Student: The target is a methylphosphotriester-DNA--protein-cysteine S-methyltransferase from Bacillota. How does the starting minibinder sit on it?

Target: MEFSHELVLPNEDLPFRMFLFEGKDGNYVREKHWHRSIEMFVVLEGKLDFYINEEDIHLDEKSFVIVNSNELHSISAPFPNKTIVLQMPLQTFERYYTDEQFICFTHSERVQDEQLVELVEKMYVTYQKKKTGYELKVQSYFYMLVYLMVTKYRKVDVSAEIVRDHKNRNRLSTITNYIKDNYQKDLSLEGLAQVFGYSPTYLSRMFRKYAEINYKEYIQGIRLEYAYRELISSDTMVEEIAEHSGFADGRAFAKAFRKKYGVRPSDFRKMRKQESEDEKL

Starting design: DDDYEEHDYEVTVEVYPRGSGSIFPIDRLRFRVSGKDLAKFYLKIHRKLSKNYEIWLSVERLD

Modelled complex:
Amino acid sequence: MEFSHELVLPNEDLPFRMFLFEGKDGNYVREKHWHRSIEMFVVLEGKLDFYINEEDIHLDEKSFVIVNSNELHSISAPFPNKTIVLQMPLQTFERYYTDEQFICFTHSERVQDEQLVELVEKMYVTYQKKKTGYELKVQSYFYMLVYLMVTKYRKVDVSAEIVRDHKNRNRLSTITNYIKDNYQKDLSLEGLAQVFGYSPTYLSRMFRKYAEINYKEYIQGIRLEYAYRELISSDTMVEEIAEHSGFADGRAFAKAFRKKYGVRPSDFRKMRKQESEDEKL
Amino acid sequence: DDDYEEHDYEVTVEVYPRGSGSIFPIDRLRFRVSGKDLAKFYLKIHRKLSKNYEIWLSVERLD
Repeated sequence: MEFSHELVLPNEDLPFRMFLFEGKDGNYVREKHWHRSIEMFVVLEGKLDFYINEEDIHLDEKSFVIVNSNELHSISAPFPNKTIVLQMPLQTFERYYTDEQFICFTHSERVQDEQLVELVEKMYVTYQKKKTGYELKVQSYFYMLVYLMVTKYRKVDVSAEIVRDHKNRNRLSTITNYIKDNYQKDLSLEGLAQVFGYSPTYLSRMFRKYAEINYKEYIQGIRLEYAYRELISSDTMVEEIAEHSGFADGRAFAKAFRKKYGVRPSDFRKMRKQESEDEKL
Repeated sequence: DDDYEEHDYEVTVEVYPRGSGSIFPIDRLRFRVSGKDLAKFYLKIHRKLSKNYEIWLSVERLD
């Protein structure tokens, strides 16, 4: 089983994620999305195109882009490229927030920044070599990079619309965390809206606008995921798992499970037990 | 109604950072898997990824 590009594990040796993206075949598209982390892309070879908040940004070799926290963006790589990707927790910049949990950087340079690009290249090479003390050396470069970001690229005068969208996306993330922690409860639109002090109409609109999903489908998916985890990790009866996961009965659970996963819960448990027995051999 | 073992499926594996609250995955992988291998495939994916990631799985029948 192979992945189409490097899947970088969350690492315990760095306070951020760093990996090389290689679009050696081209024709890569990453659809519109947003996330809390701040990203930086540094093109080593080839070209990479971004659409960020309705702005087109075209990267050539030794250029970079910063994607801000909760900033809607898509990526296109019609041709081969090699690009270093950094994903930095928003908390990294908390001393320099211009509003609650908000900081905004200019997306790219108008003039090449050799210092910034060289720092990121050094970070990547040092990490790849993994010699004694590499974590410390990479982090020292990282702190210098953060310094450059806050002194050269930080914006202090940002439109109210951008700040509002950022705050609304944070609110949606808070709501999705609540759903994950409370999936077993009655999570009707009215009930959920009441917990957060919103109207049901407003809450439904938030899910549609910022997540492009139906909230009922989202809740169902969460319930199925936790049921799946319980099915994997326990011998609890399927009927009981259905109840724990907030399904009305085992039949409703099995139908939804089969639609999502293609197999019945009982068939999956049978295969798990067989694999466990094979491992003992 | 249909026996899943008689069909081929496209399995979509969406990968999320742990504890992120993110609605969008950091990666989306697609595999062609025979129906008879679905359960074994899911166990392999979980064994490989679930320690470090939150995983969202779904399928679509190809035939």

Tutor: Every structure and outcome here is a computational prediction, not a measurement. The binder's helix lies against target F268, M271 and R272, and its third strand runs past target K260 and Y261. Its second strand meets the target's N-terminal segment, while a loop carrying I23 and F24 reaches target H33, W34 and L172.

Student: What does S20D do in that loop?

Tutor: Predicted binding is improved, and the change enters the parent sequence. Serine only grazes target N177, whereas aspartate rests against target R36, whose positive charge may suit it. The pose also shifts, bringing binder I23 against target Y218, so the benefit may not be purely local.

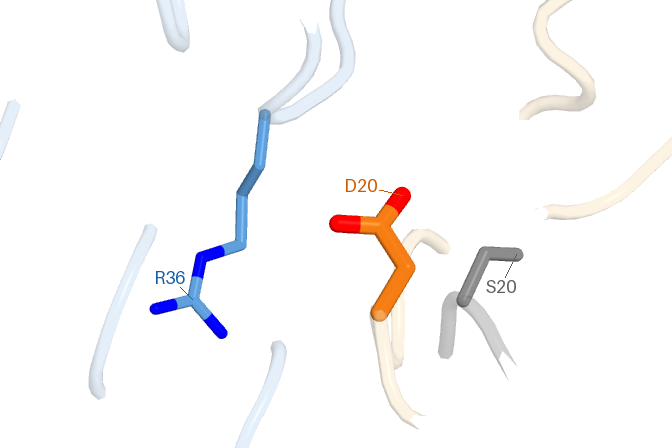
S20D beside target R36, with the old side chain gray, the new one orange and target residues blue. The close-ups each come from a single predicted structure, whose polar contacts are dashed; a bond that most other predictions lack is treated as absent in the text.

Student: What about P25W with D27R, where the loop joins the second strand?

Tutor: This is expected to be a weaker binder, so the parent sequence stays. Tryptophan keeps the backbone hydrogen bond to target R30 and adds side-chain contact. Arginine reaches target V8, F19 and E22, but gives up aspartate's salt bridge with target R17. That loss could matter, as could removing proline's rigidity.

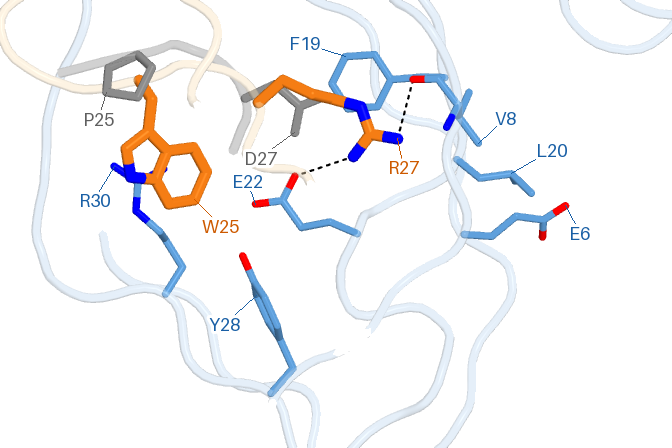
P25W and D27R, with target V8, F19, E22 and R30.

Student: And G21E with I23F in the loop?

Tutor: The pair is predicted to destabilize the complex and is dropped. Glycine's backbone hydrogen-bonds to target T176 and N177, and isoleucine nestles among target L172, F207, A211 and Y218. Neither replacement holds a steady contact, and the pose moves. The added bulk may not fit, though either change could be responsible.

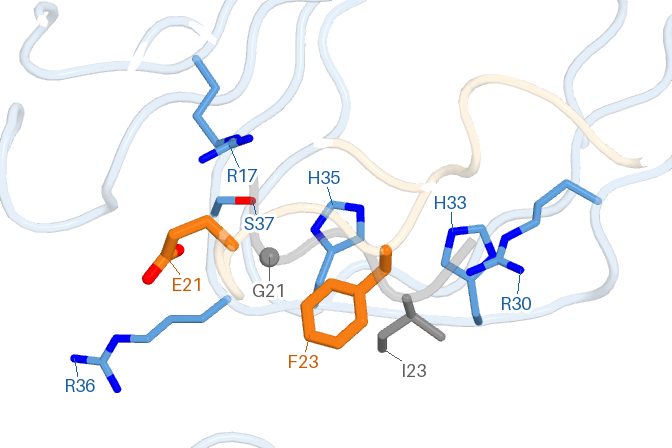
G21E and I23F near target R30, H33, H35 and R36, with the old binder laid onto the new pose.

Student: How does Y53F fare on the third strand?

Tutor: Predicted binding is unchanged, and tyrosine stays. Both rings lie against target P10 and R17, so the hydroxyl appears dispensable.

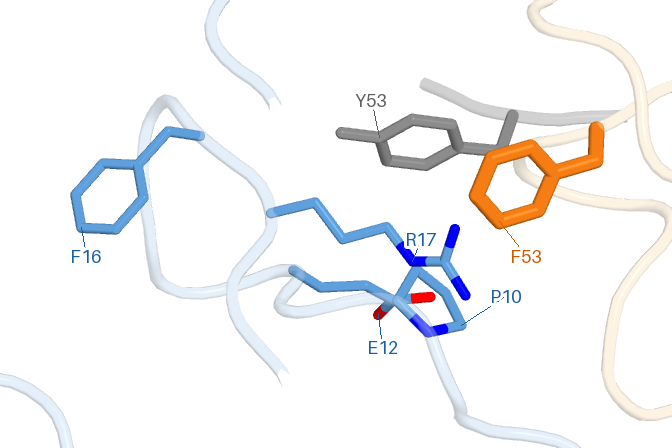
Y53F with target P10 and R17.

Student: What happens with F24M in the loop and W56E on the third strand?

Tutor: Together they are computed to be unfavorable and are not kept. Methionine retains phenylalanine's contacts with target H33 and W34 but loses A211. Glutamate trades tryptophan's broad contact with target I222, E225 and Y226 for a salt bridge to K260. The pose shifts too, and the blame cannot be divided.

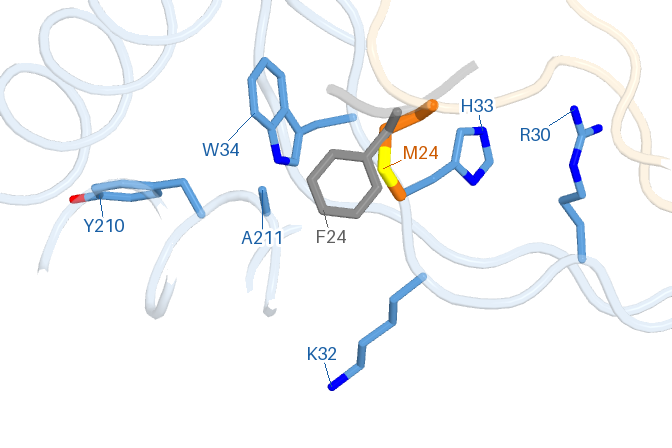
F24M with target H33, W34 and A211.

Student: And F24L alone?

Tutor: Predicted binding is greatly reduced, so phenylalanine stays. Leucine touches target H33 but loses W34 and A211. The binder also shifts, losing backbone hydrogen bonds from its G19 to target N177 and its I26 to target Q87. That wider rearrangement may matter more than the side chain's own lost contacts.

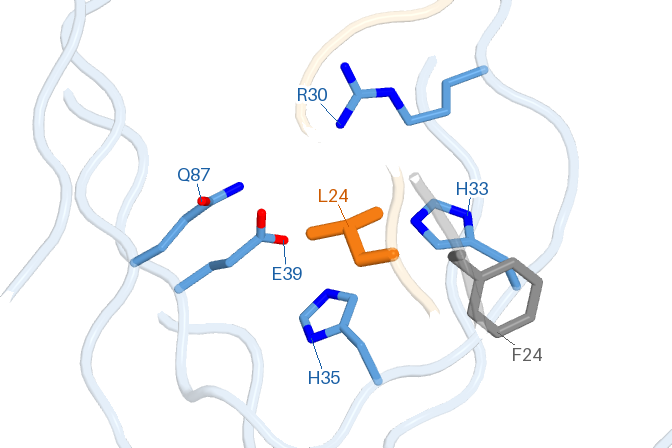
F24L near target R30, H33 and H35, with the old binder laid onto the new pose.

Student: What does R28Y do on the second strand?

Tutor: It is computed to be neutral and is not adopted. Arginine sits close to the like charge of target R30, and tyrosine lies against that residue instead. Removing a possible repulsion sounds helpful, but brings no clear gain.

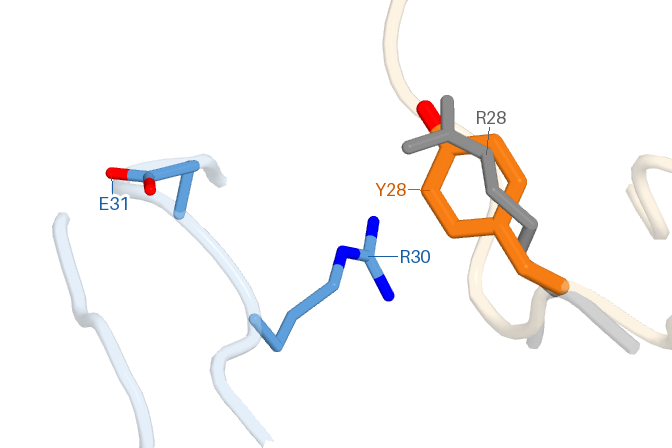
R28Y with target R30 and E31.

Student: How about F41W in the helix?

Tutor: Predicted binding stays level, and so the parent sequence stands. Either ring leans on target F3, and the larger one finds no new partner.

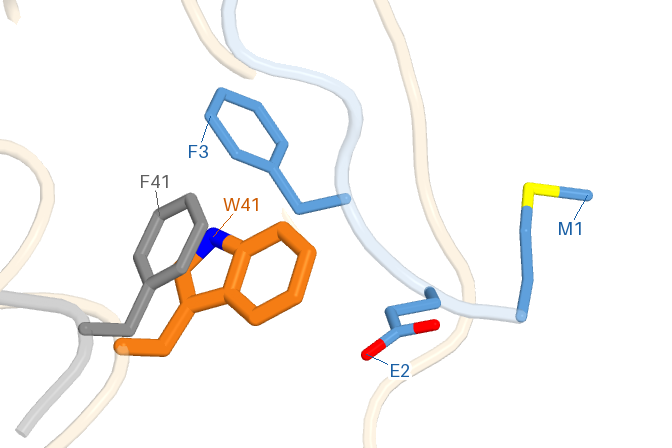
F41W with target M1, E2 and F3.

Student: What comes of L29Q on the second strand with A39I in the helix?

Tutor: This is expected to be a much stronger binder, and both changes join S20D in the parent sequence. Leucine only brushes target L7 and V8, while glutamine settles against them and hydrogen-bonds to the V8 backbone. Alanine touches just target M271, but isoleucine also reaches V263, D267 and F268, plausibly filling a largely hydrophobic patch. This trial cannot separate their contributions.

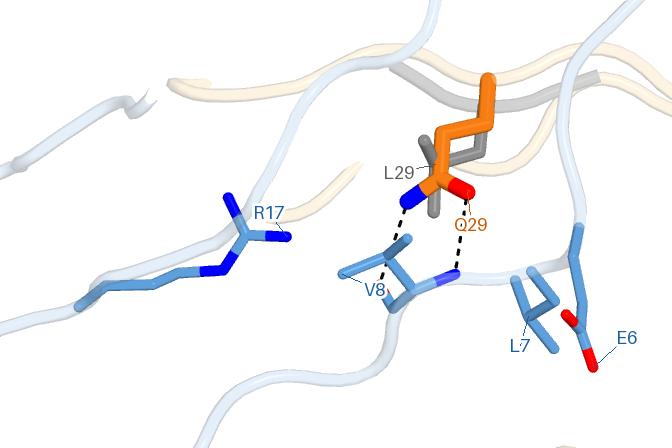
L29Q with target E6, L7, V8 and R17.

Student: What about F24Q with N52Y, in the loop after the helix?

Tutor: Predicted binding is reduced, and neither is kept. Glutamine holds on to target H33 but loses W34 and A211. Tyrosine rests against target P10 and E12, sacrificing asparagine's hydrogen bonds to E12. Binder Q29 also loses its bond to target V8, so several small losses may add up.

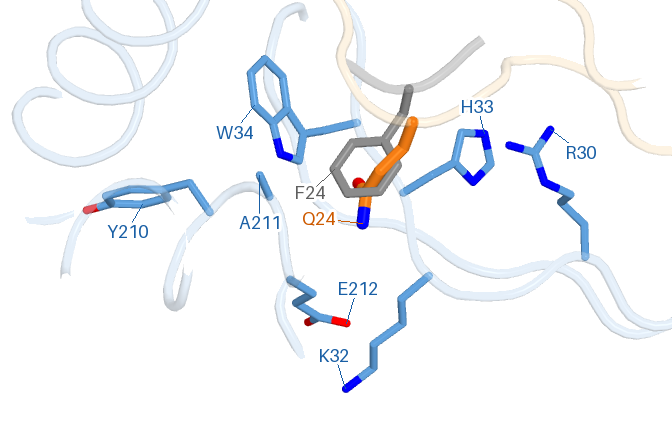
F24Q with target H33, W34 and A211.

Student: And F24Q paired with W56S?

Tutor: Predicted binding is about the same, leaving the parent sequence in place. Glutamine touches target H33 and now hydrogen-bonds to the W34 backbone. Serine gives up tryptophan's contacts with target K180 and I222 but hydrogen-bonds to E225. Polar bonds may compensate for the missing rings.

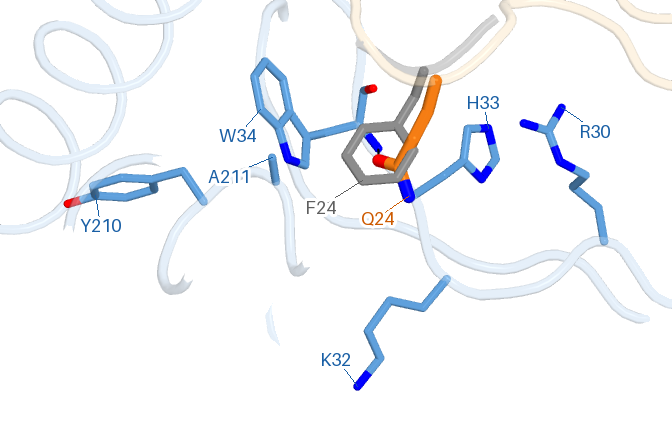
F24Q with target K32, H33 and W34.

Student: What do I23V and Q29L do together?

Tutor: They are computed to be neutral and are not carried forward. The smaller valine keeps target L172 and A211 but loses T176, F207, I213 and Y218. Leucine still contacts target L7 and V8, without the hydrogen bond. This hints that A39I supplies much of the earlier gain, though it is never tested alone.

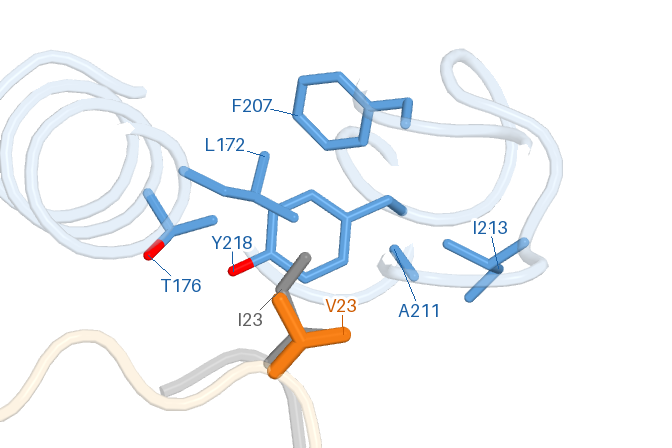
I23V with target L172, F207, A211 and Y218.

Student: How does P17E on the first strand fare with F24Q?

Tutor: No real change in binding is predicted, so the parent sequence stays. Proline hardly reaches target S37, whereas glutamate hydrogen-bonds to it. Glutamine at 24 keeps only target H33. Since leucine does likewise and fares far worse, albeit in an earlier parent sequence, local contacts alone do not explain this position.

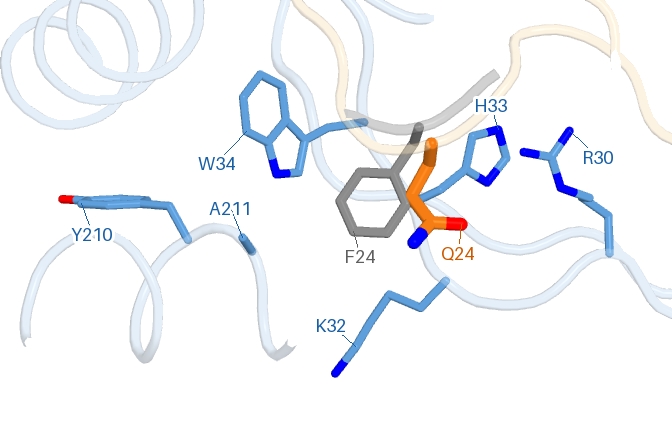
F24Q with target R30, H33 and W34.

Student: What about I45Y in the helix with V59F on the third strand?

Tutor: They are predicted to destabilize the complex severely and are discarded. Tyrosine adds target L9 to isoleucine's contact with L7. Phenylalanine spreads over target K260, Y261 and G262, but valine's backbone-to-backbone hydrogen bond with K260 disappears, as does binder E54's salt bridge to target K180. Extra bulk may displace the strand, although neither change is isolated.

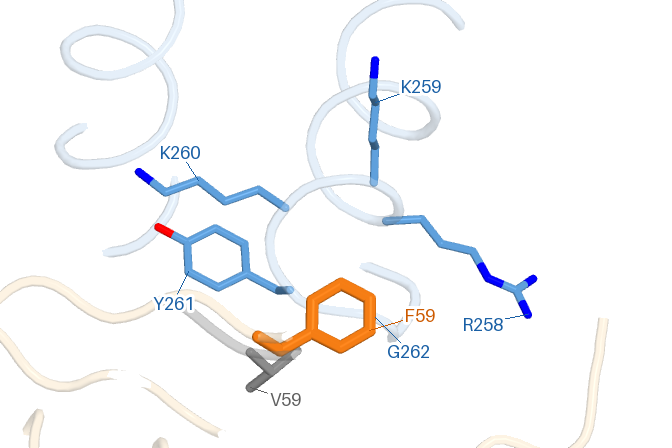
V59F with target K260, Y261 and G262.

Student: And Q29L with L57Q, also on the third strand?

Tutor: Predicted binding is essentially unchanged, and neither is adopted. Leucine at 29 keeps only target L7. Position 57 goes from resting against target Y228 to merely skimming it and its neighbors. Again, glutamine's hydrogen bond at 29 looks dispensable.

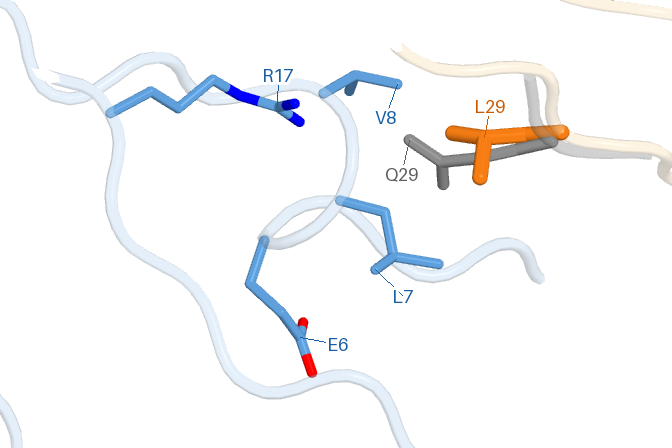
Q29L with target L7 and V8.

Student: What does N52Y do alone?

Tutor: It is computed to be neutral, and asparagine stays. Hydrogen bonds to target E12 give way to ring contacts with target L9 and P10, apparently an even trade. Its earlier setback with F24Q may therefore depend on that combination.

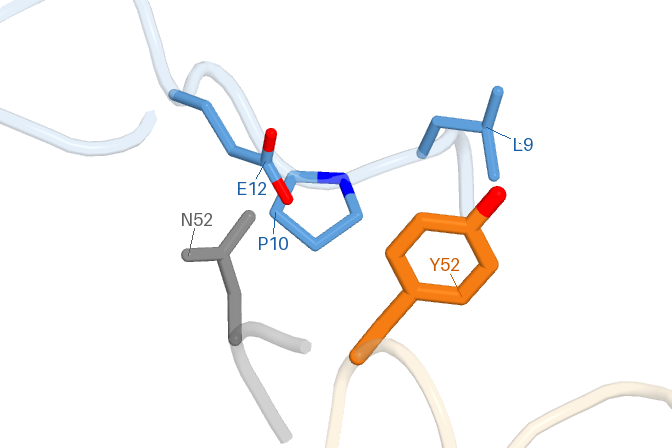
N52Y with target L9, P10 and E12, with the old binder laid onto the new pose.

Student: Which design comes out best overall?

Tutor: The one carrying S20D, L29Q and A39I. It is expected to be a much stronger binder than the starting design, and its interface is predicted with confidence.

Final design: DDDYEEHDYEVTVEVYPRGDGSIFPIDRQRFRVSGKDLIKFYLKIHRKLSKNYEIWLSVERLD

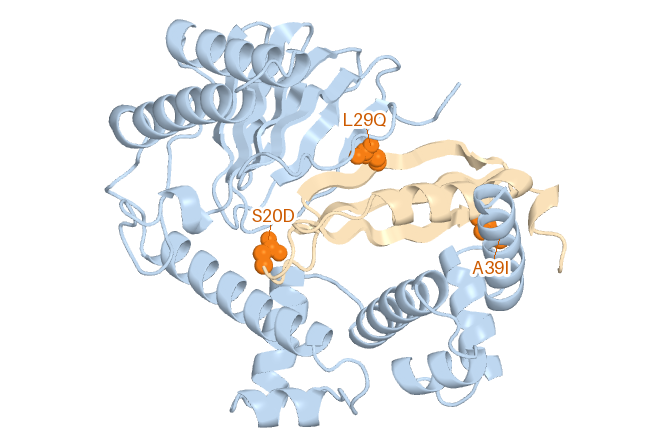
The final complex, with the target pale blue, the binder pale orange and side chains that differ from the start as orange spheres.

Student: So what does this target want from a binder?

Tutor: The predictions favor a substantial hydrophobic side chain at binder position 39, against target V263, F268 and M271, with binder Y42 and L43 alongside. In the loop they favor aspartate at 20, glycine at 21 and a branched aliphatic residue at 23, facing target L172 and A211. Phenylalanine suits 24, though glutamine can be tolerated.

On the strands, they support keeping binder D27 paired with target R17, and the compact V59 with its backbone bond to target K260. Position 29 accepts glutamine or leucine, and 53 either tyrosine or phenylalanine. New rings at 28, 41 or 52 bring no predicted gain.

They argue against F24L, against F24M with W56E, and against F24Q with N52Y. They also disfavor paired increases in bulk at 21 and 23, at 25 and 27, or at 45 and 59, each of which costs existing hydrogen bonds or salt bridges.